# Shaping a nanobody against a DUF1896 protein

The starting design was a 114-residue nanobody set against a largely helical surface of a DUF1896 domain-containing protein from Bacteroidales. All structures and effects on binding described here were computed, not measured, and may be mistaken.

Target sequence: MLEQFLNEHHPDRVNDTSFIVSRAEEALNVYADAIRNGSSHLDAENLASEILYNGLNFSTYDMIMEVLWNEFSDTIPQGLAERLAAILLGNTAVRKAFAQYRTDDGFDSTPEYDLLYTELTGTIRLVIEWNELPVLKARH

Starting nanobody, numbered straight along the chain: DVQLQESGGGLVQAGGSLRLSCAASGSVDDIVVMGWWRQAPGKEREFVARIIAAEYTELADSVKGRFTISIDSAENTLALQMNRLKPEDTAVYYCFAQNSDVYWGQGTQVTVSS

Folding the sequences together gives this model.
């Protein structure tokens, strides 16, 4: 079910009802057309599935969770990671880091993934870990 | 930009209580951490408490069991409940907020008399 998938991997989109309905209708149309053109039910299901999940197989939320788990396990309790990742999805600096790349399907298999991983680690550290009063004068 | 406005400081006798408040306004949607630092005369600023993701709290050892930090996310208002105050708690208390930048309030004086 697309809604369950969004809840687990794209929680920022789970309440976008128009997106969910539109994608489900498109997938149903692809299935029906494949059956009408003589495809097996299995092939029709595969085509519909490709439409249903297009552009959703890479998850920015999952990448943030991986960074928190791997790099911040001694700062952030496991029970906080999901809430913190959801907040970080909307954080301006984190969004700017993701916006530098085309984070479509397959991004996690590219060299750019490692570059972004390193940048996210630094970005998130600046956002949540701070031990001393900044020496620099106030900006603005 | 984020603006922070502190209130609730004052003079209190040892053993008493105070509640500090910090109202955040401006670009508050992506703030991840809020908290309090304090500075006693002639000393360096020291960490008091912080709350991460409006949920996870950390307090300095010197205030654990006496101070409680909380946030009203609907009003973007941070609170520090200070109980069983001691003269060594006397300081200027600074609210801070953090996203990729750090924002500070102007400070509010807390004075605990013996």
């Amino acid at each position: 079910m697309l809604e369950q998938f969004l809840n687990e991997h794209h929680p920022d989109r789970v309440n976008d009802t128009s997106f969910i309905v539109s994608r489900a209708e498109e997938a149903l149309n692809v299935y029906a057309d494949a059956i009408r053109n003589g495809s097996s039910h299995l092939d029709a299901e595969n085509l519909a599935s490709e439409i249903l999940y297009n552009g959703l197989n890479f998850s920015t939320y999952d990448m943030i969770m991986e960074v928190l788990w791997n790099e911040f396990s001694d700062t952030i309790p496991q029970g906080l990671a999901e809430r913190l990742a959801a907040i970080l999805l909307g954080n301006t600096a984190v969004r700017k880091a993701f916006a530098q790349y085309r984070t479509d399907d397959g991004f996690d298999s590219t060299p750019e993934y490692d570059l972004l991983y390193t940048e996210l680690t630094g970005t998130i550290r600046l956002v949540i870990e701070w031990n001393e009063l900044p020496v620099l004068k106030a900006r603005h | 930009d984020v603006q922070l406005q502190e209130s609730g400081g004052g003079l209190v006798q040892a053993g008493g209580s105070l509640r500090l408040s910090c109202a955040a306004s401006g670009s508050v949607d992506d703030i991840v951490v809020m908290g309090w630092w304090r500075q006693a005369p002639g000393k360096e600023r020291e960490f008091v408490a912080r709350i991460i993701a409006a949920e996870y709290t950390e307090l300095a050892d010197s205030v654990k069991g006496r101070f409680t930090i909380s946030i009203d996310s609907a009003e973007n208002t941070l609170a520090l409940q200070m109980n069983r105050l001691k003269p060594e708690d006397t300081a200027v208390y600074y609210c801070f907020a953090q996203n990729s930048d750090v924002y500070w309030g102007q400070g509010t004086q807390v004075t605990v008399s013996s």

The nanobody's CDR2 lay against the target's Pro77, Leu80 and Arg83, with binder Glu55 forming a salt bridge to that arginine. In CDR1, Asp30 hydrogen-bonded to target Asn91 and Thr92, while Val32 and Val33 met target Val127 and Ile128. Binder Arg50 and Gln98 made hydrogen bonds to the backbone of that same stretch. Nearby, the binder's Trp37, Phe96, Val102 and Trp104 gathered around target Trp130.

Each mutant was built from the best design so far, called the reference, and judged against it. Changes always refer to the nanobody.

## CDR1 and CDR2 against the helices

Val32→Phe together with Tyr56→Asn gave a predicted loss. In the reference, Val32 rested on target Val127, and Tyr56 in CDR2 covered target Pro77 and Leu80. The mutant could not be placed reliably. The phenyl ring may have been too bulky, or asparagine too small and polar to cover a hydrophobic patch, but the pairing left the cause open.

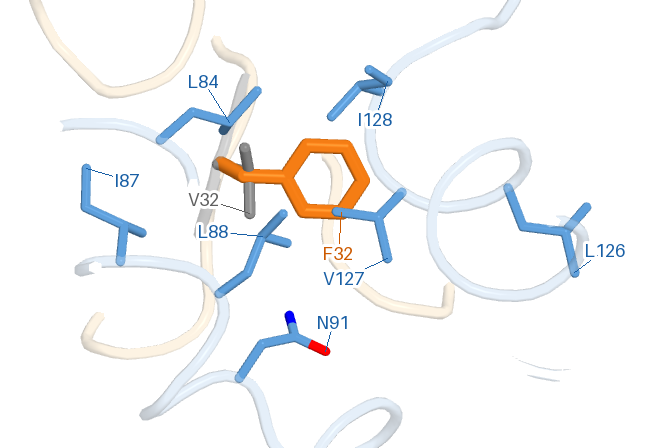
Val32→Phe, laid onto the reference pose near target Ile87, Leu88 and Val127, with the old side chain gray, the new one orange and target residues blue. Here and below, any dashes link polar atoms that lie close in one sampled model; a bond that most other predictions lack is treated as absent in the text.

Glu55→Asp with Asp101→Leu left predicted binding about where it was, and the reference stayed. The shorter acid still lay against target Arg83 and kept the salt bridge, which suggested some leeway in side-chain length. Position 101, in CDR3, made no lasting contact as either residue. Binder Trp37 lost touch with target Asn131.

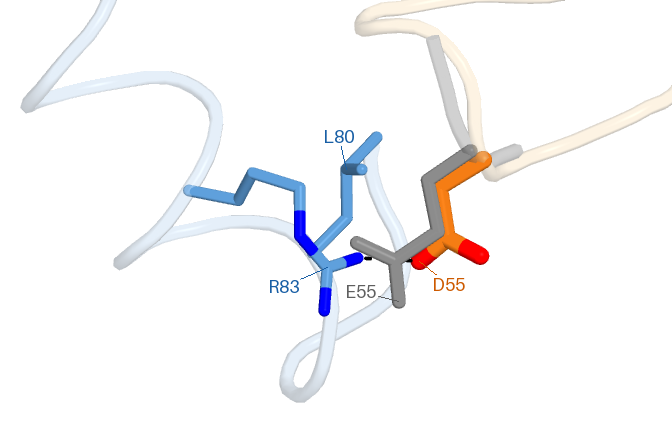
Glu55→Asp beside target Leu80 and Arg83.

Val32→Pro produced a predicted gain and became the reference. Valine had met target Val127, whereas proline reached both Val127 and Ile87. Binder Ala53 also picked up target Leu80, and Trp37 picked up Leu133, although Asp30 gave up its contacts with Asn91 and the Thr92 backbone. Proline's compact, nonpolar ring probably suited this hydrophobic spot, and it may also have stiffened CDR1.

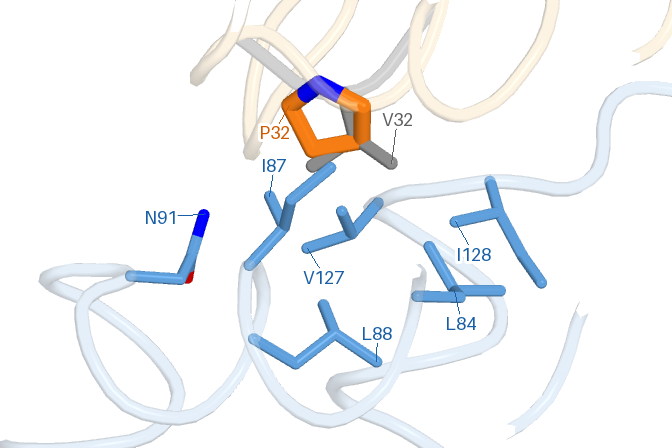
Val32→Pro among target Ile87, Leu88 and Val127.

A large predicted loss followed from Asp29→Pro with Arg50→Ile. Asp29 in CDR1 had only grazed target Arg83 and Ile87, while Arg50 in CDR2 leaned on target Trp130 in this reference. No dependable pose emerged. Another proline could have bent CDR1 unfavorably, and isoleucine lacks arginine's reach and hydrogen-bond donors, so either change might have been responsible.

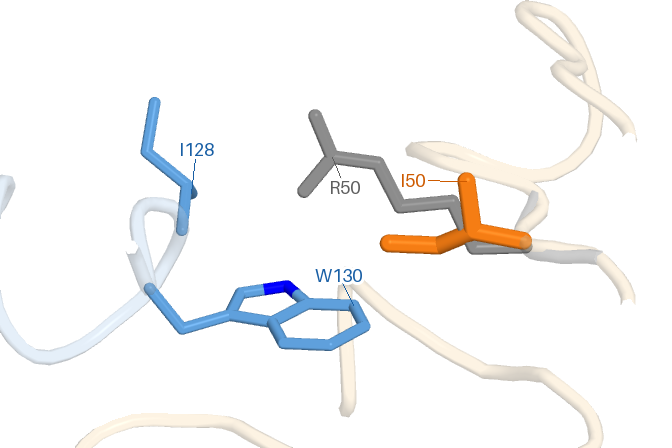
Arg50→Ile, laid onto the reference pose near target Ile128 and Trp130.

## CDR3 and the edges of the site

The mutant carrying Asn99→Asp and Ser100→His showed a predicted gain, and both changes were carried forward. The original CDR3 residues had merely brushed the target around Asn91. Now Asp99 formed a backbone hydrogen bond with target Asn91, and His100 settled against target Ala93 and Leu126, though binder Trp37 let go of Leu133. The loop appeared better seated, but the credit could not be divided between the changes.

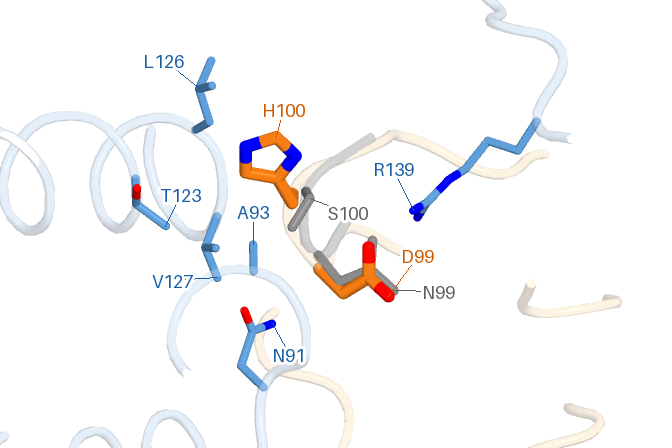
Asn99→Asp and Ser100→His near target Asn91, Ala93 and Leu126.

For Glu58→Leu with Asp101→Tyr, the result was a predicted loss. Glu58 in CDR2 had skimmed target Thr75, and leucine found no regular partner. Asp101 had skimmed target Lys137, whereas tyrosine lay along Ala138, Arg139 and His140 and hydrogen-bonded to the His140 backbone. Binder Trp37 regained Leu133, but Phe47 came off target Trp130 and Glu55 stopped nestling against Arg83. New contacts with the target's tail, which may be mobile, perhaps counted for less than those given up in the main site.

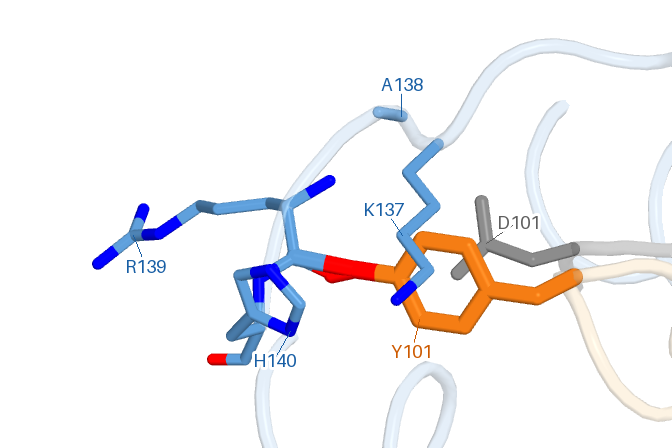
Asp101→Tyr beside target Lys137, Ala138, Arg139 and His140.

Asp99→Glu made no appreciable difference to the prediction and was not kept. The backbone hydrogen bond with target Asn91 survived, and binder Trp37 again reached Leu133. A bond made through the main chain plausibly depended little on the length of the acid.

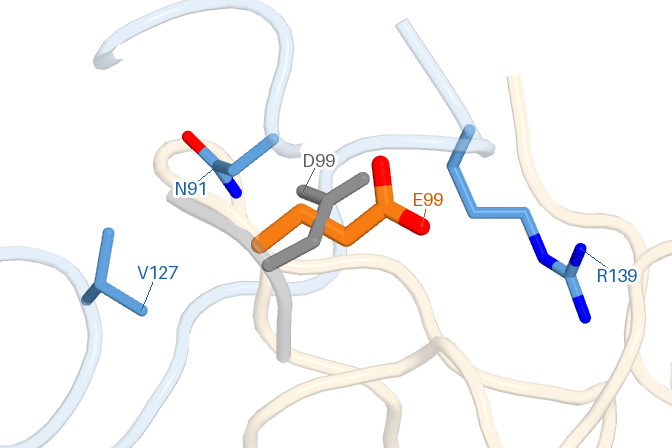
Asp99→Glu near target Asn91, Val127 and Arg139.

His100→Phe brought a predicted loss. Phenylalanine retained histidine's partners, target Ala93 and Leu126, and added Thr123 and Val127, so the contacts did not explain the result. The smaller, more polar imidazole may simply have suited this position better.

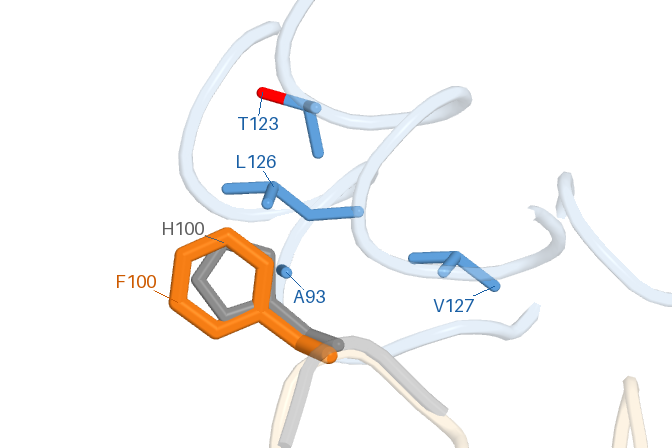
His100→Phe against target Ala93, Thr123, Leu126 and Val127.

## The loops around target Leu80 and Val127

Combining Ala53→Val with His100→Val led to a large predicted loss. Ala53 in CDR2 had been tucked against target Leu80, Arg83 and Leu84, with a backbone hydrogen bond to Arg83, and His100 had covered Ala93 and Leu126. The mutant had no convincing placement. A branched side chain could have crowded the helix at 53, or fallen short of the ring's reach at 100.

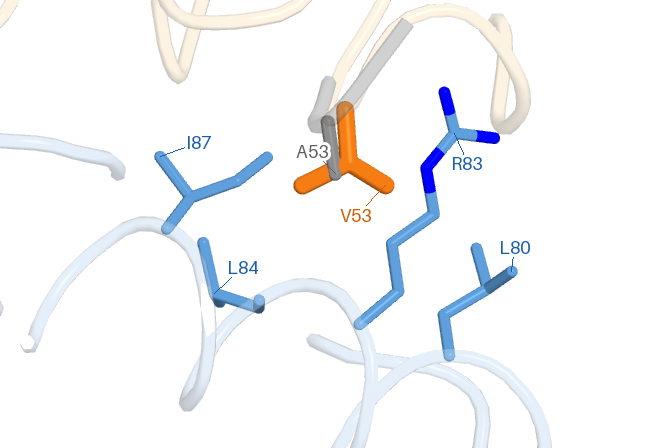
Ala53→Val beside target Leu80, Arg83, Leu84 and Ile87.

With Ile52→Leu, there was neither a clear predicted gain nor a loss, so isoleucine remained. Leucine kept this CDR2 position's contact with target Leu80 and added Ile128, while binder His100 reached Val127. The hydrophobic patch seemed to accept either shape of a similarly sized side chain.

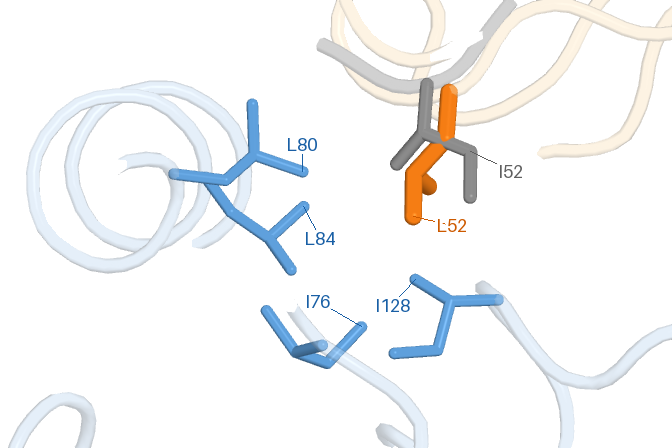
Ile52→Leu among target Ile76, Leu80, Leu84 and Ile128.

Gln98→Tyr caused a large predicted loss. From CDR3, glutamine had hydrogen-bonded to the backbone of target Leu126, Val127 and Glu129 while resting against Val127. With tyrosine, the complex could not be modelled with confidence. A bulky, rigid ring with a distant hydroxyl was probably a poor substitute for an amide fitted so closely to the target's main chain.

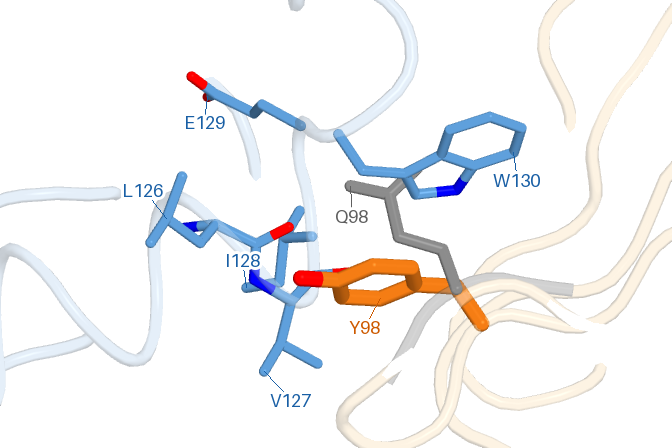
Gln98→Tyr beside the target stretch from Leu126 to Trp130.

Ala53→Ile likewise gave a large predicted loss. Alanine's snug seat against target Leu80, Arg83 and Leu84 gave way to an uncertain pose. This time the change stood alone, so position 53 was enough to account for the damage. The likely reason was lack of room beside the helix, which would also fit the earlier mutant with valine there.

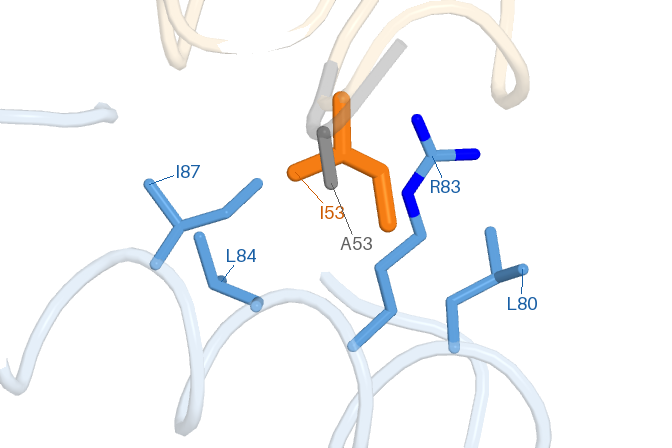
Ala53→Ile beside target Leu80, Arg83, Leu84 and Ile87.

Pairing Pro32→Met with Asp99→Leu resulted in a large predicted loss. Proline had sat against target Ile87 and Val127, and Asp99 had supplied the backbone hydrogen bond with Asn91. No trustworthy arrangement was found for the mutant. Like the earlier phenylalanine, methionine may have been too big for position 32, but both came with a second change, and removing the acid at 99 could also have mattered.

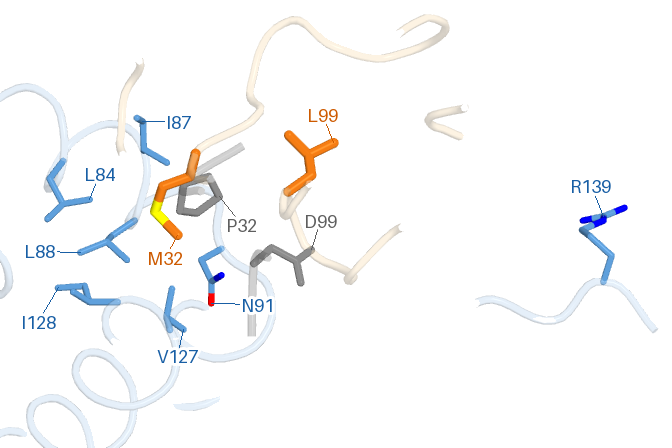
Pro32→Met and Asp99→Leu near target Ile87, Asn91 and Val127.

Gln98→Asn delivered a predicted gain and became the reference. The shorter amide still bonded to the backbone of target Leu126 and Val127 and lay against Val127, but no longer reached Glu129. Around it, binder Pro32 gained target Leu88, Val33 gained Val127 and Trp37 gained Asn131, while Phe47 left Trp130. Trimming one methylene may have let the neighbors settle closer. Set beside the tyrosine result, this suggested a preference for a small hydrogen-bonding group.

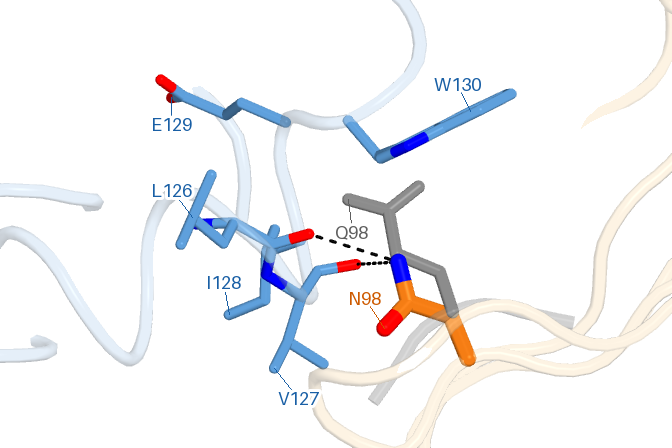
Gln98→Asn beside the target stretch from Leu126 to Trp130.

After Arg50→Trp came a large predicted loss. Arginine had hydrogen-bonded to the backbone of target Ile128, whereas tryptophan lay against target Trp130 and the nanobody shifted. Binder Pro32 came away from Leu88, Trp37 from Asn131 and Ile52 from Leu84. Arginine's long, flexible, polar side chain seemed to help hold the pose, a reading consistent with the earlier mutant carrying isoleucine there.

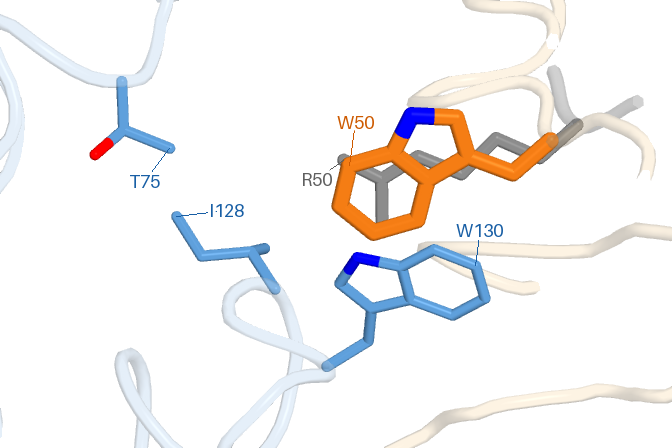
Arg50→Trp near target Thr75, Ile128 and Trp130.

Asp29→Ser was essentially neutral in the prediction and was not adopted. Both residues made only glancing contact with target Ile87, so the charge at this edge of CDR1 apparently mattered little.

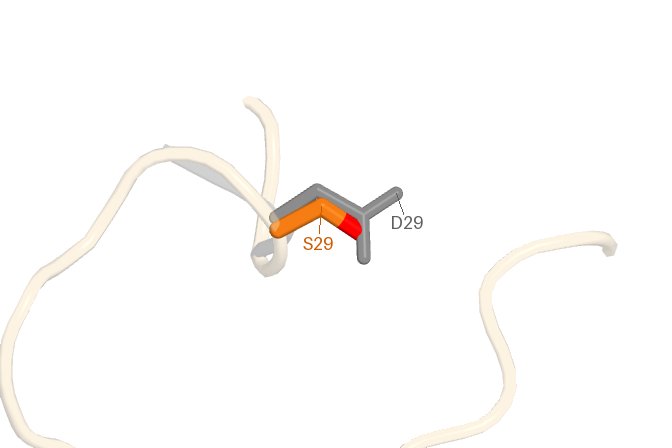
Asp29→Ser, with no target residue close enough to be drawn.

## The interface as a whole

The best design carried Val32→Pro, Gln98→Asn, Asn99→Asp and Ser100→His. It showed a large predicted gain over the start, with a confidently modelled interface.

Final nanobody: DVQLQESGGGLVQAGGSLRLSCAASGSVDDIPVMGWWRQAPGKEREFVARIIAAEYTELADSVKGRFTISIDSAENTLALQMNRLKPEDTAVYYCFANDHDVYWGQGTQVTVSS

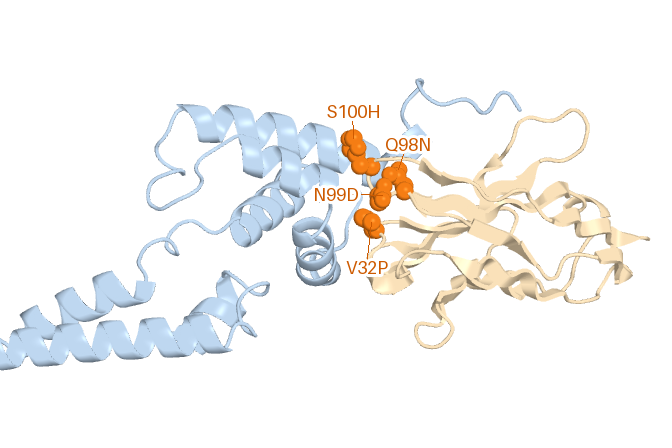
The final complex, with the target pale blue, the binder pale orange and the side chains that differ from the start as orange spheres.

The predictions favored compact side chains where the binder met the target most closely: proline at 32 against Ile87, Leu88 and Val127, alanine at 53 against the helix bearing Arg83, and asparagine at 98 against the Leu126 and Val127 backbone. They also favored arginine at 50 for the Ile128 backbone, and an acid at 99 paired with histidine at 100 for the surface around Asn91, Ala93 and Leu126.

Either isoleucine or leucine served at 52 beside target Leu80, and either acid at 55 appeared able to pair with Arg83. Binder Tyr56 over Pro77 and Leu80, and Trp37, Phe96, Val102 and Trp104 around target Trp130, persisted in the final model, although their individual worth was not isolated.

The predictions argued against extra bulk at 53 and 98, and more tentatively at 32, against hydrophobic replacements for Arg50, and against phenylalanine at 100. Close fit and hydrogen bonds to the target's backbone were better guides than simply touching more of its surface.